Tuning an antibody Fv against a YopX domain protein

The target, a YopX protein domain-containing protein from Bacteroidota: MTPRFKVDFNEWLEDDIVLFSQSDVRKDVYGNEHFLTEGLRIEICEIDYDEAGNRDDLWASGYVTVCNIPNFAYVKWCCKIDNKEVKHIGKAAY

The starting antibody Fv: VH: QVQLQQSGPRLVRPSQTLSLTCAISGDSIDRLFIQWSWIRQSPSRGLEWLGRTGLFTRRSDDYAVSVKSRITVNPDTSRNQFTLQLNSVTPEDTALYYCARDVSSEVLEEMFLDYWGQGTLVTVSS VL: QSALTQPASVSGSPGQSITISCTGTSSDVDYLDYVSWYQQHPDKAPKVLLYEVSKRPSGVSSRFSGSKSGNTASLTISGLQAEDQADYHCSSYVSTHILVFGGGTKLTVL

Folding the sequences together gives this model.
């Protein structure tokens, strides 16, 4: 099963990179801890709402990669998003 | 030590624009993972978050639905400060206004307001 | 109506423990993952006591503790002291873009 993690999509760099973690361990949305390594397949999500006020969460798939970008020295890991594509998935499961 | 110092007029007439300034010392307005919020407080509504600004590449500002059509929060990096503009005020906008440092980051796993300004009571009346 | 519901007032005697609740108005427990608590003395700005349900910033007494169960977060103050008499506010980030506050609770120390 591909683990799913909460992120802030506003922490999205111009390319298909989202800031992900400052450490080598992170809990997924189900409470399971994961050691982060280059290439680990993950899903990322964020709670969001449509204009009618209904849950309309953001979702993307991708993999963990070293976040070697200036001005983000406190962040070790990023997520590279598949196909630069973020989707709306309604109310995401846990 | 981080300190937030507020300034601005305390009396504003209906239909005009309320403008307040929050000057930051001991930190930088453009610090990564930090955003800067305005909150107000009244006896009838309690604490009410209004909006915030911060420095990220795609989007910098979030506003509460109740004020979204009238509010702007602007950073000023050259003066290390940020401002609140609330247009078309009515007496319902009378409140004690606070600025606050907003630690809001999924990467840091921290989401709270850690430093607050001293408060500015703004009265909207003729 | 606030998205977070708190009792209007609570009271306790010195040395006792008291608990203040903060309940979401929906069954969506995601509301409570980022619950924070703020203490506000008269004529003062709020001061953070807890964040992310139970984490304490440096300098906050261990007499303040937090928990959640279901759709309710709780602040517990043990060993109640006269200085604890204040207003207490819960808040949560219902998303990374939206912050809401509870209605506040006045604590009286008798």
């Amino acid at each position: 099963m591909t683990p799913r993690f909460k992120v802030d999509f506003n922490e999205w760099l111009e390319d298909d990179i989202v800031l992900f973690s400052q450490s080598d361990v992170r809990k997924d949305v189900y409470g399971n801890e994961h050691f982060l390594t280059e290439g680990l397949r993950i899903e990322i999500c964020e709670i969001d709402y449509d204009e009618a006020g209904n849950r309309d969460d953001l979702w993307a798939s991708g993999y963990v990669t070293v976040c070697n970008i200036p001005n983000f020295a406190y962040v070790k890991w990023c997520c590279k998003i598949d196909n630069k594509e973020v989707k709306h998935i309604g109310k995401a499961a846990y | 030590q981080v300190q937030l110092q507020q300034s601005g007029p305390r009396l504003v007439r209906p239909s005009q624009t309320l403008s307040l300034t929050c000057a930051i010392s001991g930190d930088s307005i453009d610090r990564l993972f930090i955003q800067w919020s305005w909150i107000r407080q009244s006896p009838s509504r309690g604490l009410e978050w209004l909006g915030r600004t911060g420095l990220f590449t795609r989007r910098s500002d979030d506003y509460a639905v109740s004020v979204k059509s009238r509010i702007t929060v602007n950073p000023d990096t050259s003066r290390n400060q940020f401002t609140l503009q609330l247009n078309s005020v009515t007496p319902e906008d009378t409140a004690l206004y606070y600025c606050a440092r907003d630690v809001s980051s999924e990467v840091l796993e921290e989401m709270f307001l850690d430093y607050w300004g001293q408060g500015t009571l703004v009265t909207v009346s003729s | 109506q606030s998205a977070l519901t708190q009792p209007a007032s609570v009271s306790g005697s010195p040395g006792q423990s008291i608990t203040i609740s903060c309940t979401g108005t929906s069954s969506d427990v995601d509301y409570l993952d980022y619950v924070s608590w703020y203490q506000q003395h008269p004529d003062k700005a709020p001061k953070v006591l807890l964040y992310e349900v139970s984490k304490r910033p440096s300098g906050v007494s261990s007499r303040f503790s937090g928990s959640k169960s279901g759709n309710t977060a709780s602040l517990t103050i043990s060993g109640l002291q006269a200085e604890d008499q204040a207003d207490y506010h819960c808040s949560s980030y219902v998303s990374t873009h939206i912050l809401v506050f509870g209605g506040g609770t006045k604590l009286t120390v008798l």

The site spans strands and loops of the target. The heavy chain covers a largely hydrophobic patch of target Leu19, Phe20, Phe72 and Val75, plus the stretch from Lys6 to Asp8, while the light chain meets target Glu46, Ile47 and Arg55. All structures and binding effects here are computed and await experimental testing. Numbering is sequential along each chain, and each mutant is compared with its parent, the best design so far.

Q: Light-chain Val94 in CDR-L3 grazes target Ile47 and Tyr49. What does V94P do?

A: Predicted affinity increases, and this mutant becomes the parent. Proline makes the same faint contacts, while heavy-chain Arg59 gains a salt bridge to target Asp8. Local contacts do not explain the gain, though proline may steady the loop.

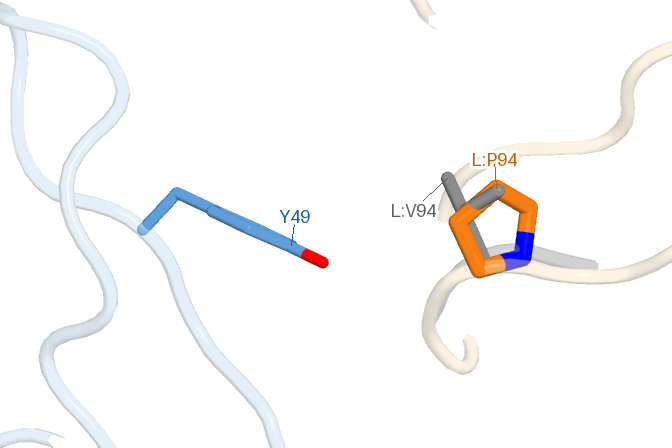
Light-chain V94P is shown with the old side chain gray, the new one orange and target Tyr49 blue. In every panel, a dashed line is a polar contact in that particular model; the text follows the consensus of the predictions, so the two can differ.

Q: Heavy-chain Leu108 in CDR-H3 rests against target Gln22. How does L108N fare?

A: It is a poorer predicted binder, so leucine stays. Asparagine still meets Gln22, but its smaller, polar side chain probably packs less well and costs more to strip of water.

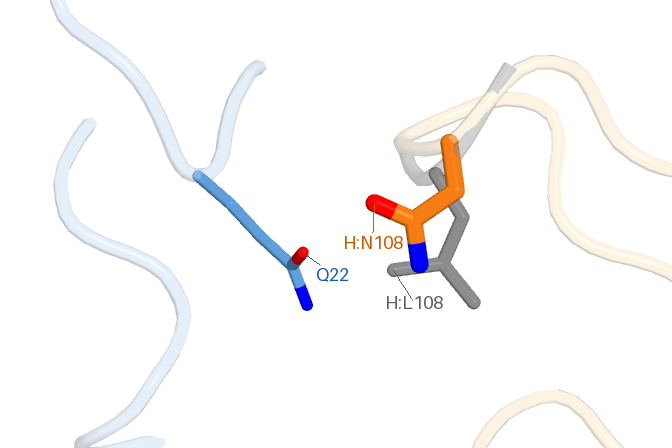
Heavy-chain L108N is shown beside target Gln22.

Q: Heavy-chain Glu109 in CDR-H3 forms a salt bridge with target Arg26. What follows from E109G?

A: Computed binding is about the same, and the parent is kept. Glycine makes no lasting contact, and the salt bridges from heavy-chain Arg58 and Arg59 to target Asp15 and Asp8 also vanish. These charge pairs seem to contribute little overall.

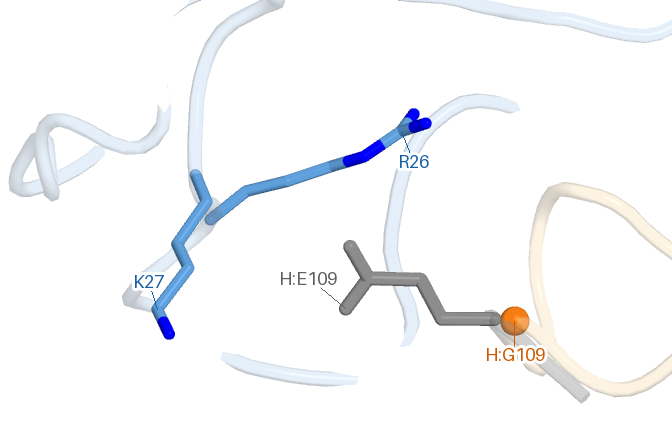
Heavy-chain E109G appears with target Arg26 and Lys27.

Q: Heavy-chain Leu32 in CDR-H1 lies against target Phe72. What happens with L32W?

A: Predicted affinity holds level, and leucine is retained. Tryptophan also contacts Phe72, heavy-chain Phe33 picks up target Tyr74, and heavy-chain Arg58 loses its bridge to target Asp15. There appears to be room for a larger ring, but no net reward.

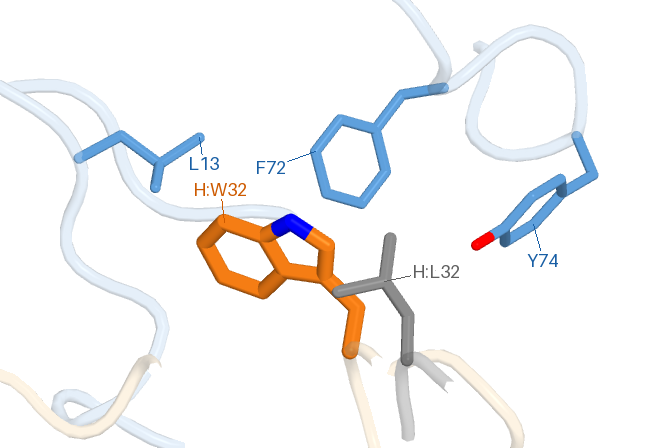
Heavy-chain L32W is drawn with target Leu13, Phe72 and Tyr74.

Q: What does E109Q do at heavy-chain Glu109, the salt-bridge partner of target Arg26?

A: The mutant outperforms the parent in silico and replaces it. Glutamine only brushes target Arg26 and Lys27, and the bridge from heavy-chain Arg58 to target Asp15 is lost. Glycine also removed the charge without benefit, so a neutral side chain of similar length may support the loop better. The contacts alone do not account for the gain.

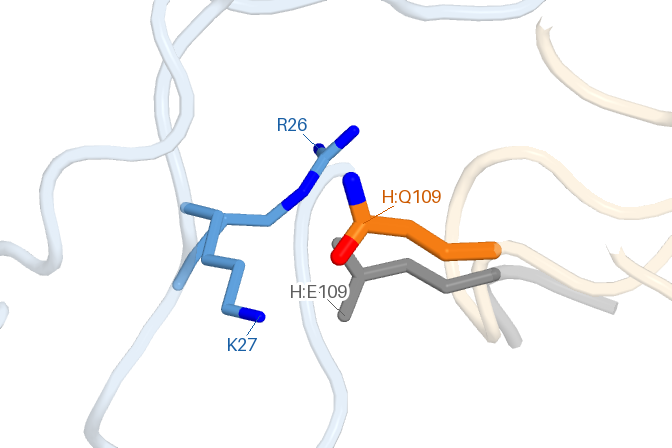
Heavy-chain E109Q is shown near target Arg26 and Lys27.

Q: Light-chain Tyr34 in CDR-L1 just reaches target Lys6. How does Y34E compare?

A: Computed binding goes down, and the mutation is dropped. Glutamate forms a salt bridge with Lys6, but light-chain Asp33 loses its own, suggesting that the acids compete. Light-chain Asp30 also leaves target Ile47, and heavy-chain Glu106 loses its backbone hydrogen bond to target Arg26.

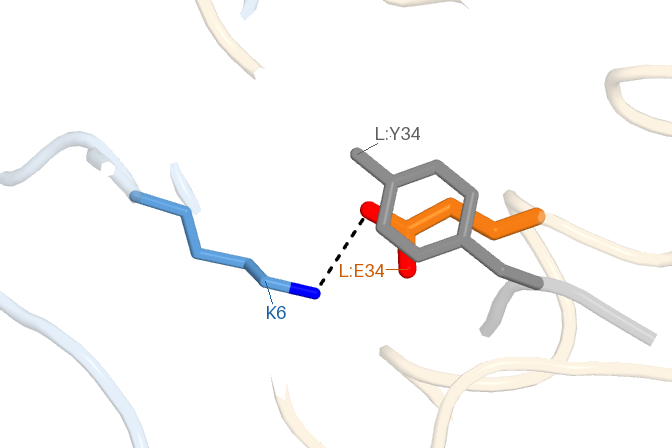
Light-chain Y34E appears beside target Lys6.

Q: What about Y34N, which puts a neutral amide at that same glancing light-chain contact with target Lys6?

A: It underperforms in silico, so tyrosine stays. Asparagine has no stable target contact, and the backbone bond from heavy-chain Glu106 to target Arg26 again disappears. Both replacements suggest that the tyrosine ring helps position neighbouring loops.

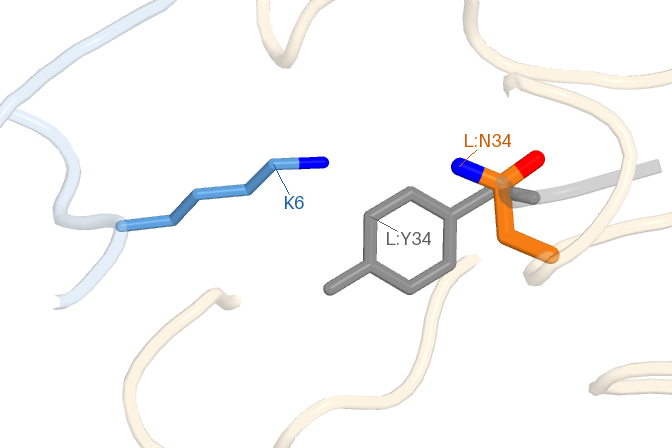
Light-chain Y34N is drawn with target Lys6.

Q: Heavy-chain Phe33 in CDR-H1 nestles among target Glu11, Leu19, Tyr74 and Val75. What is the effect of F33R?

A: Predicted affinity decreases sharply, and the parent stands. The mutant cannot be placed reliably on the target, so its contacts are unknown. Despite the nearby Glu11, this mostly nonpolar patch probably suits an aromatic ring much better than a charge.

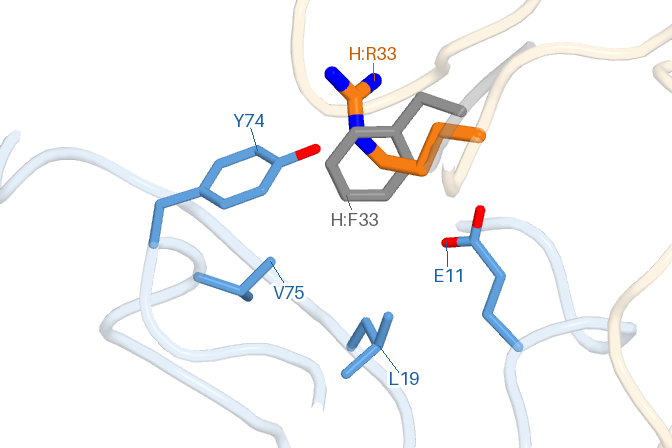
Heavy-chain F33R is laid onto the parent's pose, with target Glu11, Leu19, Tyr74 and Val75.

Q: Light-chain Asp30 in CDR-L1 touches target Ile47 and pairs with target Arg55. What does D30E change?

A: Computed binding is essentially unchanged, and aspartate is kept. Glutamate preserves the packing and salt bridge and also reaches target Tyr94. Either length of acid seems to serve.

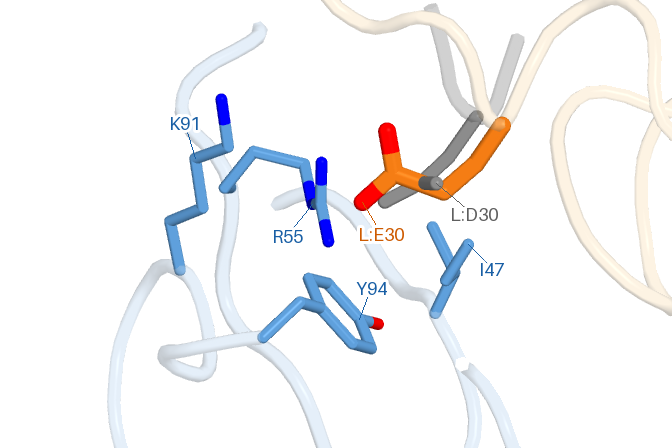
Light-chain D30E is shown among target Ile47, Arg55, Lys91 and Tyr94.

Q: In the current parent, light-chain Pro94 sits against target Tyr49. What happens on reverting it with P94V?

A: The revertant is a poorer predicted binder, so proline remains. Valine only skims target Ile47 and Tyr49. Light-chain Asp30 loses its bridge to target Arg55, and heavy-chain Glu106 its backbone bond to target Arg26, consistent with proline organizing the interface beyond its own contacts.

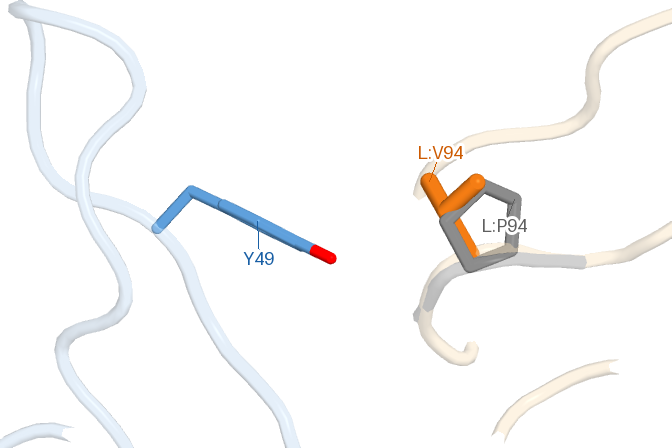
Light-chain P94V appears next to target Tyr49.

Q: Heavy-chain Arg58 in CDR-H2 hydrogen-bonds to the backbone of target Trp12. How does R58Y perform?

A: It roughly matches the parent in silico and is not adopted. Tyrosine lies against target Trp12, Leu13 and Phe72, apparently trading the hydrogen bond for packing of similar worth.

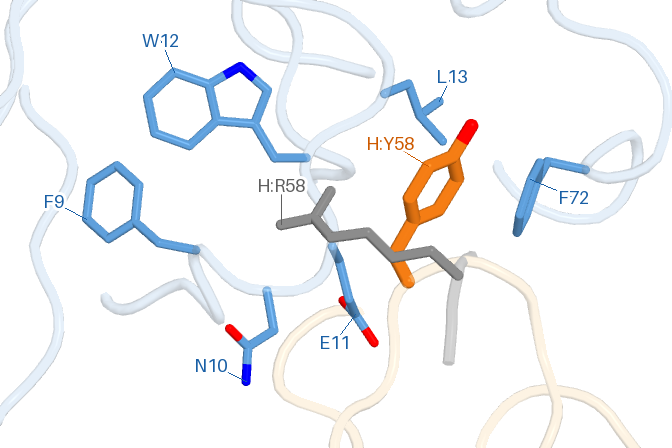
Heavy-chain R58Y is drawn with target Phe9 through Leu13 and Phe72.

Q: Heavy-chain Val107 in CDR-H3 fits against target Leu19, Phe20 and Ser21. What does V107N do?

A: Computed binding goes down steeply, and valine is retained. No trustworthy bound arrangement emerges. Asparagine is close to valine in size, so the likely problem is burying a polar amide against a hydrophobic surface.

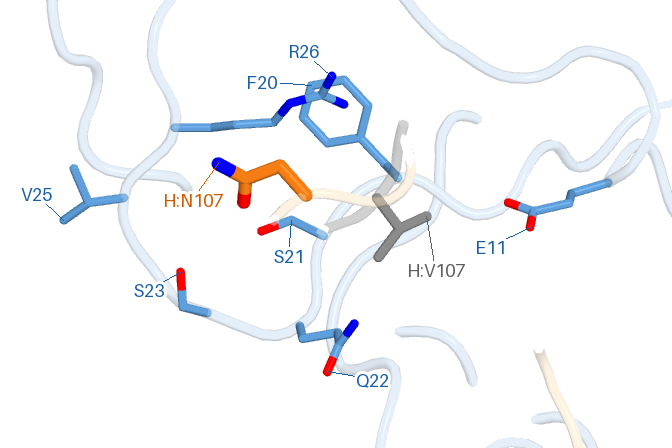
Heavy-chain V107N is shown with target residues including Glu11, Phe20, Ser21 and Gln22.

Q: Heavy-chain Glu106 in CDR-H3 contacts target Lys6 and Val7, and its backbone hydrogen-bonds to target Arg26. What comes of E106Y?

A: This mutant is a better predicted binder and becomes the parent. Tyrosine covers target Lys6, Val7 and Asp8. The Arg26 bond goes, but heavy-chain Val107 gains a backbone-to-backbone hydrogen bond with target Gln22. The broad ring may seat the loop more snugly.

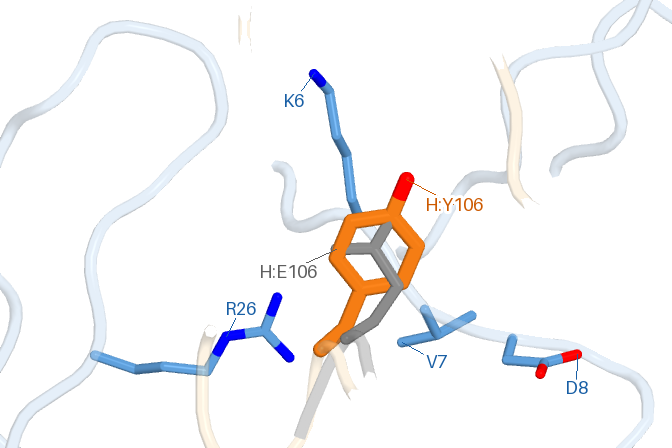
Heavy-chain E106Y appears with target Lys6, Val7, Asp8 and Arg26.

Q: Heavy-chain Ser60 in CDR-H2 lightly touches target Asn10. How does S60T fare?

A: Predicted affinity hardly moves, and serine stays. Threonine makes the same marginal contact, so its extra methyl group probably finds little to engage.

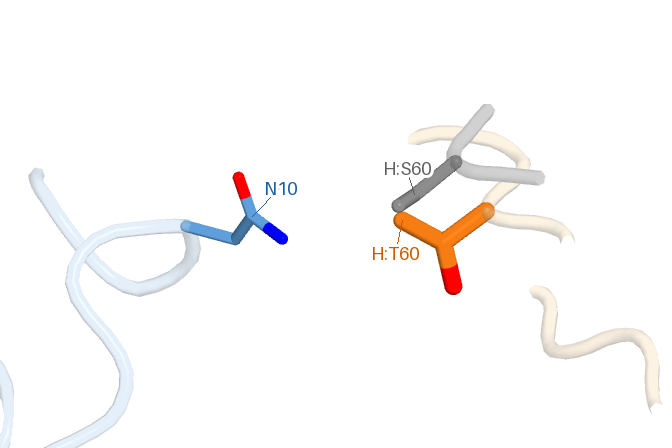
Heavy-chain S60T is drawn beside target Asn10.

Q: Heavy-chain Thr57 in CDR-H2 skirts target Leu13 and Phe72. What is the result of T57L?

A: It is a comparable predicted binder, and the parent is kept. Leucine settles against target Glu11 and Phe72, and light-chain Pro94 gains packing with target Tyr49. Added contact around CDR-H2 again seems to count for little.

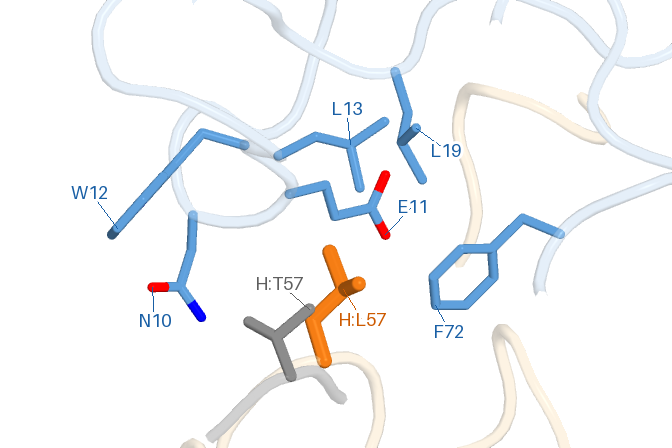
Heavy-chain T57L is shown with target Asn10 through Leu13, Leu19 and Phe72.

Q: Heavy-chain Val107 now contacts target Leu19, Phe20, Ser21, Gln22 and Val75, with a backbone bond to Gln22. What happens with V107L?

A: Predicted affinity decreases greatly, so valine stays. Leucine keeps the other contacts but loses both packing and hydrogen bonding with Gln22, and heavy-chain Leu32 leaves target Tyr74. Being hydrophobic appears insufficient, as the longer side chain may displace the loop.

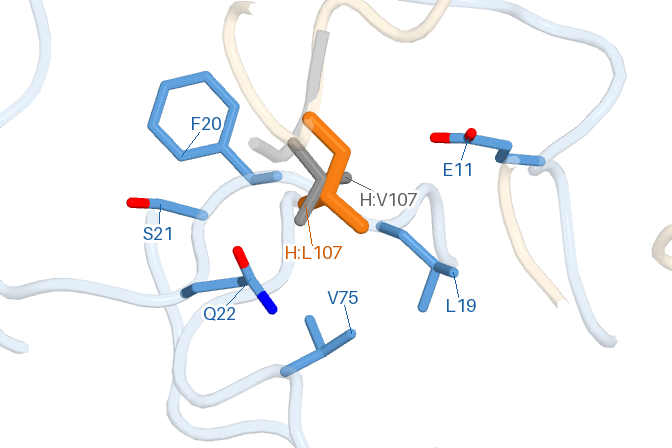
Heavy-chain V107L appears among target Glu11, Leu19 through Gln22, and Val75.

Q: What does V107R do at that heavy-chain valine, set against target Leu19 through Gln22 and Val75?

A: It underperforms by a wide margin in silico and is discarded. Arginine keeps the backbone bond and most of the packing, adding a salt bridge to target Glu11 and another hydrogen bond to Gln22. Contact with target Ser21 goes, as does the bridge from light-chain Asp28 to target Lys91. The new bonds probably cannot repay the cost of fitting a long, charged group into a small nonpolar space.

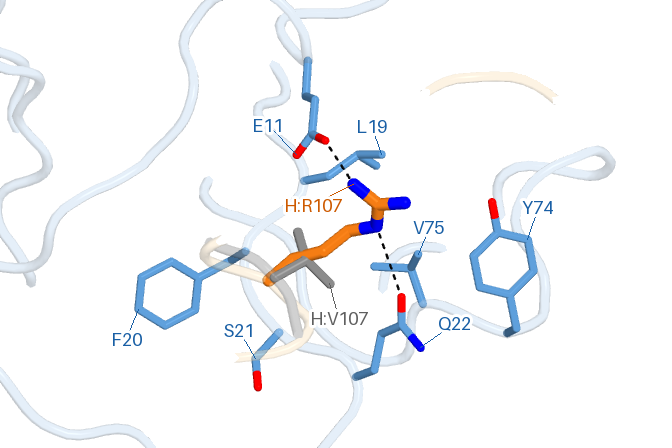
Heavy-chain V107R is drawn with target Glu11, Leu19 through Gln22, Tyr74 and Val75.

Q: Heavy-chain Tyr106 lies across target Lys6, Val7 and Asp8. How does Y106L compare?

A: It is a far poorer predicted binder, and tyrosine is kept. Leucine holds Lys6 and Val7 and restores the backbone bond to target Arg26, but misses Asp8, while light-chain Asp28 loses its bridge to target Lys91. With glutamate also trailing tyrosine, the ring's reach and flat shape seem to matter more than hydrophobicity alone.

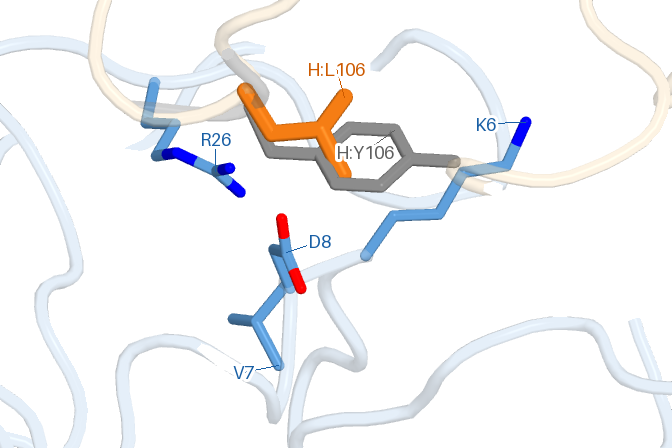
Heavy-chain Y106L is shown with target Lys6, Val7, Asp8 and Arg26.

The best design carries light-chain V94P and heavy-chain E106Y/E109Q, and is a far better predicted binder than the start. Its sequence: VH: QVQLQQSGPRLVRPSQTLSLTCAISGDSIDRLFIQWSWIRQSPSRGLEWLGRTGLFTRRSDDYAVSVKSRITVNPDTSRNQFTLQLNSVTPEDTALYYCARDVSSYVLQEMFLDYWGQGTLVTVSS VL: QSALTQPASVSGSPGQSITISCTGTSSDVDYLDYVSWYQQHPDKAPKVLLYEVSKRPSGVSSRFSGSKSGNTASLTISGLQAEDQADYHCSSYPSTHILVFGGGTKLTVL

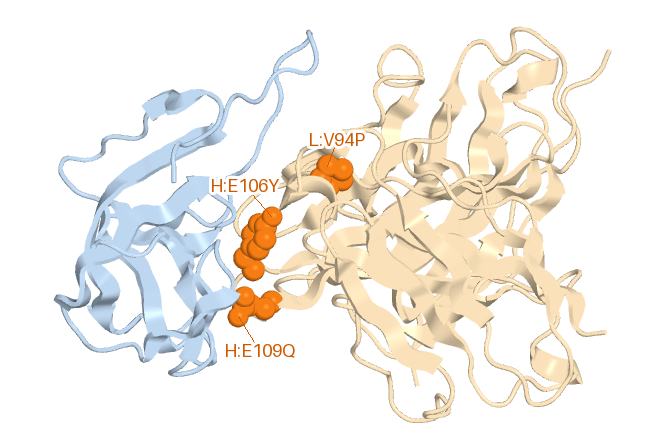
The final complex is shown with the target pale blue, the binder pale orange and the side chains that differ from the start as orange spheres.

The predictions favor an interface built on heavy-chain packing. They call for a compact, nonpolar Val107 against the target strand from Leu19 to Gln22, an aromatic Phe33 against target Leu19, Tyr74 and Val75, and Tyr106 across target Lys6 to Asp8. Beside these, heavy-chain Leu108 is preferred to asparagine, and Gln109 to glutamate or glycine. In the light chain, Pro94 and Tyr34 are favored, probably as structural supports. Light-chain Asp28, Asp30 and Asp33 face the basic target residues Arg55, Lys91 and Lys6, while light-chain Thr96 and His97 hydrogen-bond to target Glu46, though the worth of these polar contacts is largely untested.

Heavy-chain positions 32, 57, 58 and 60 tolerate the mutations tried without predicted gain. The predictions argue against polarity or extra length at heavy-chain 107, against giving up the rings at heavy-chain 33 and 106 or light-chain 34, and against trading a well-fitting side chain for a new salt bridge.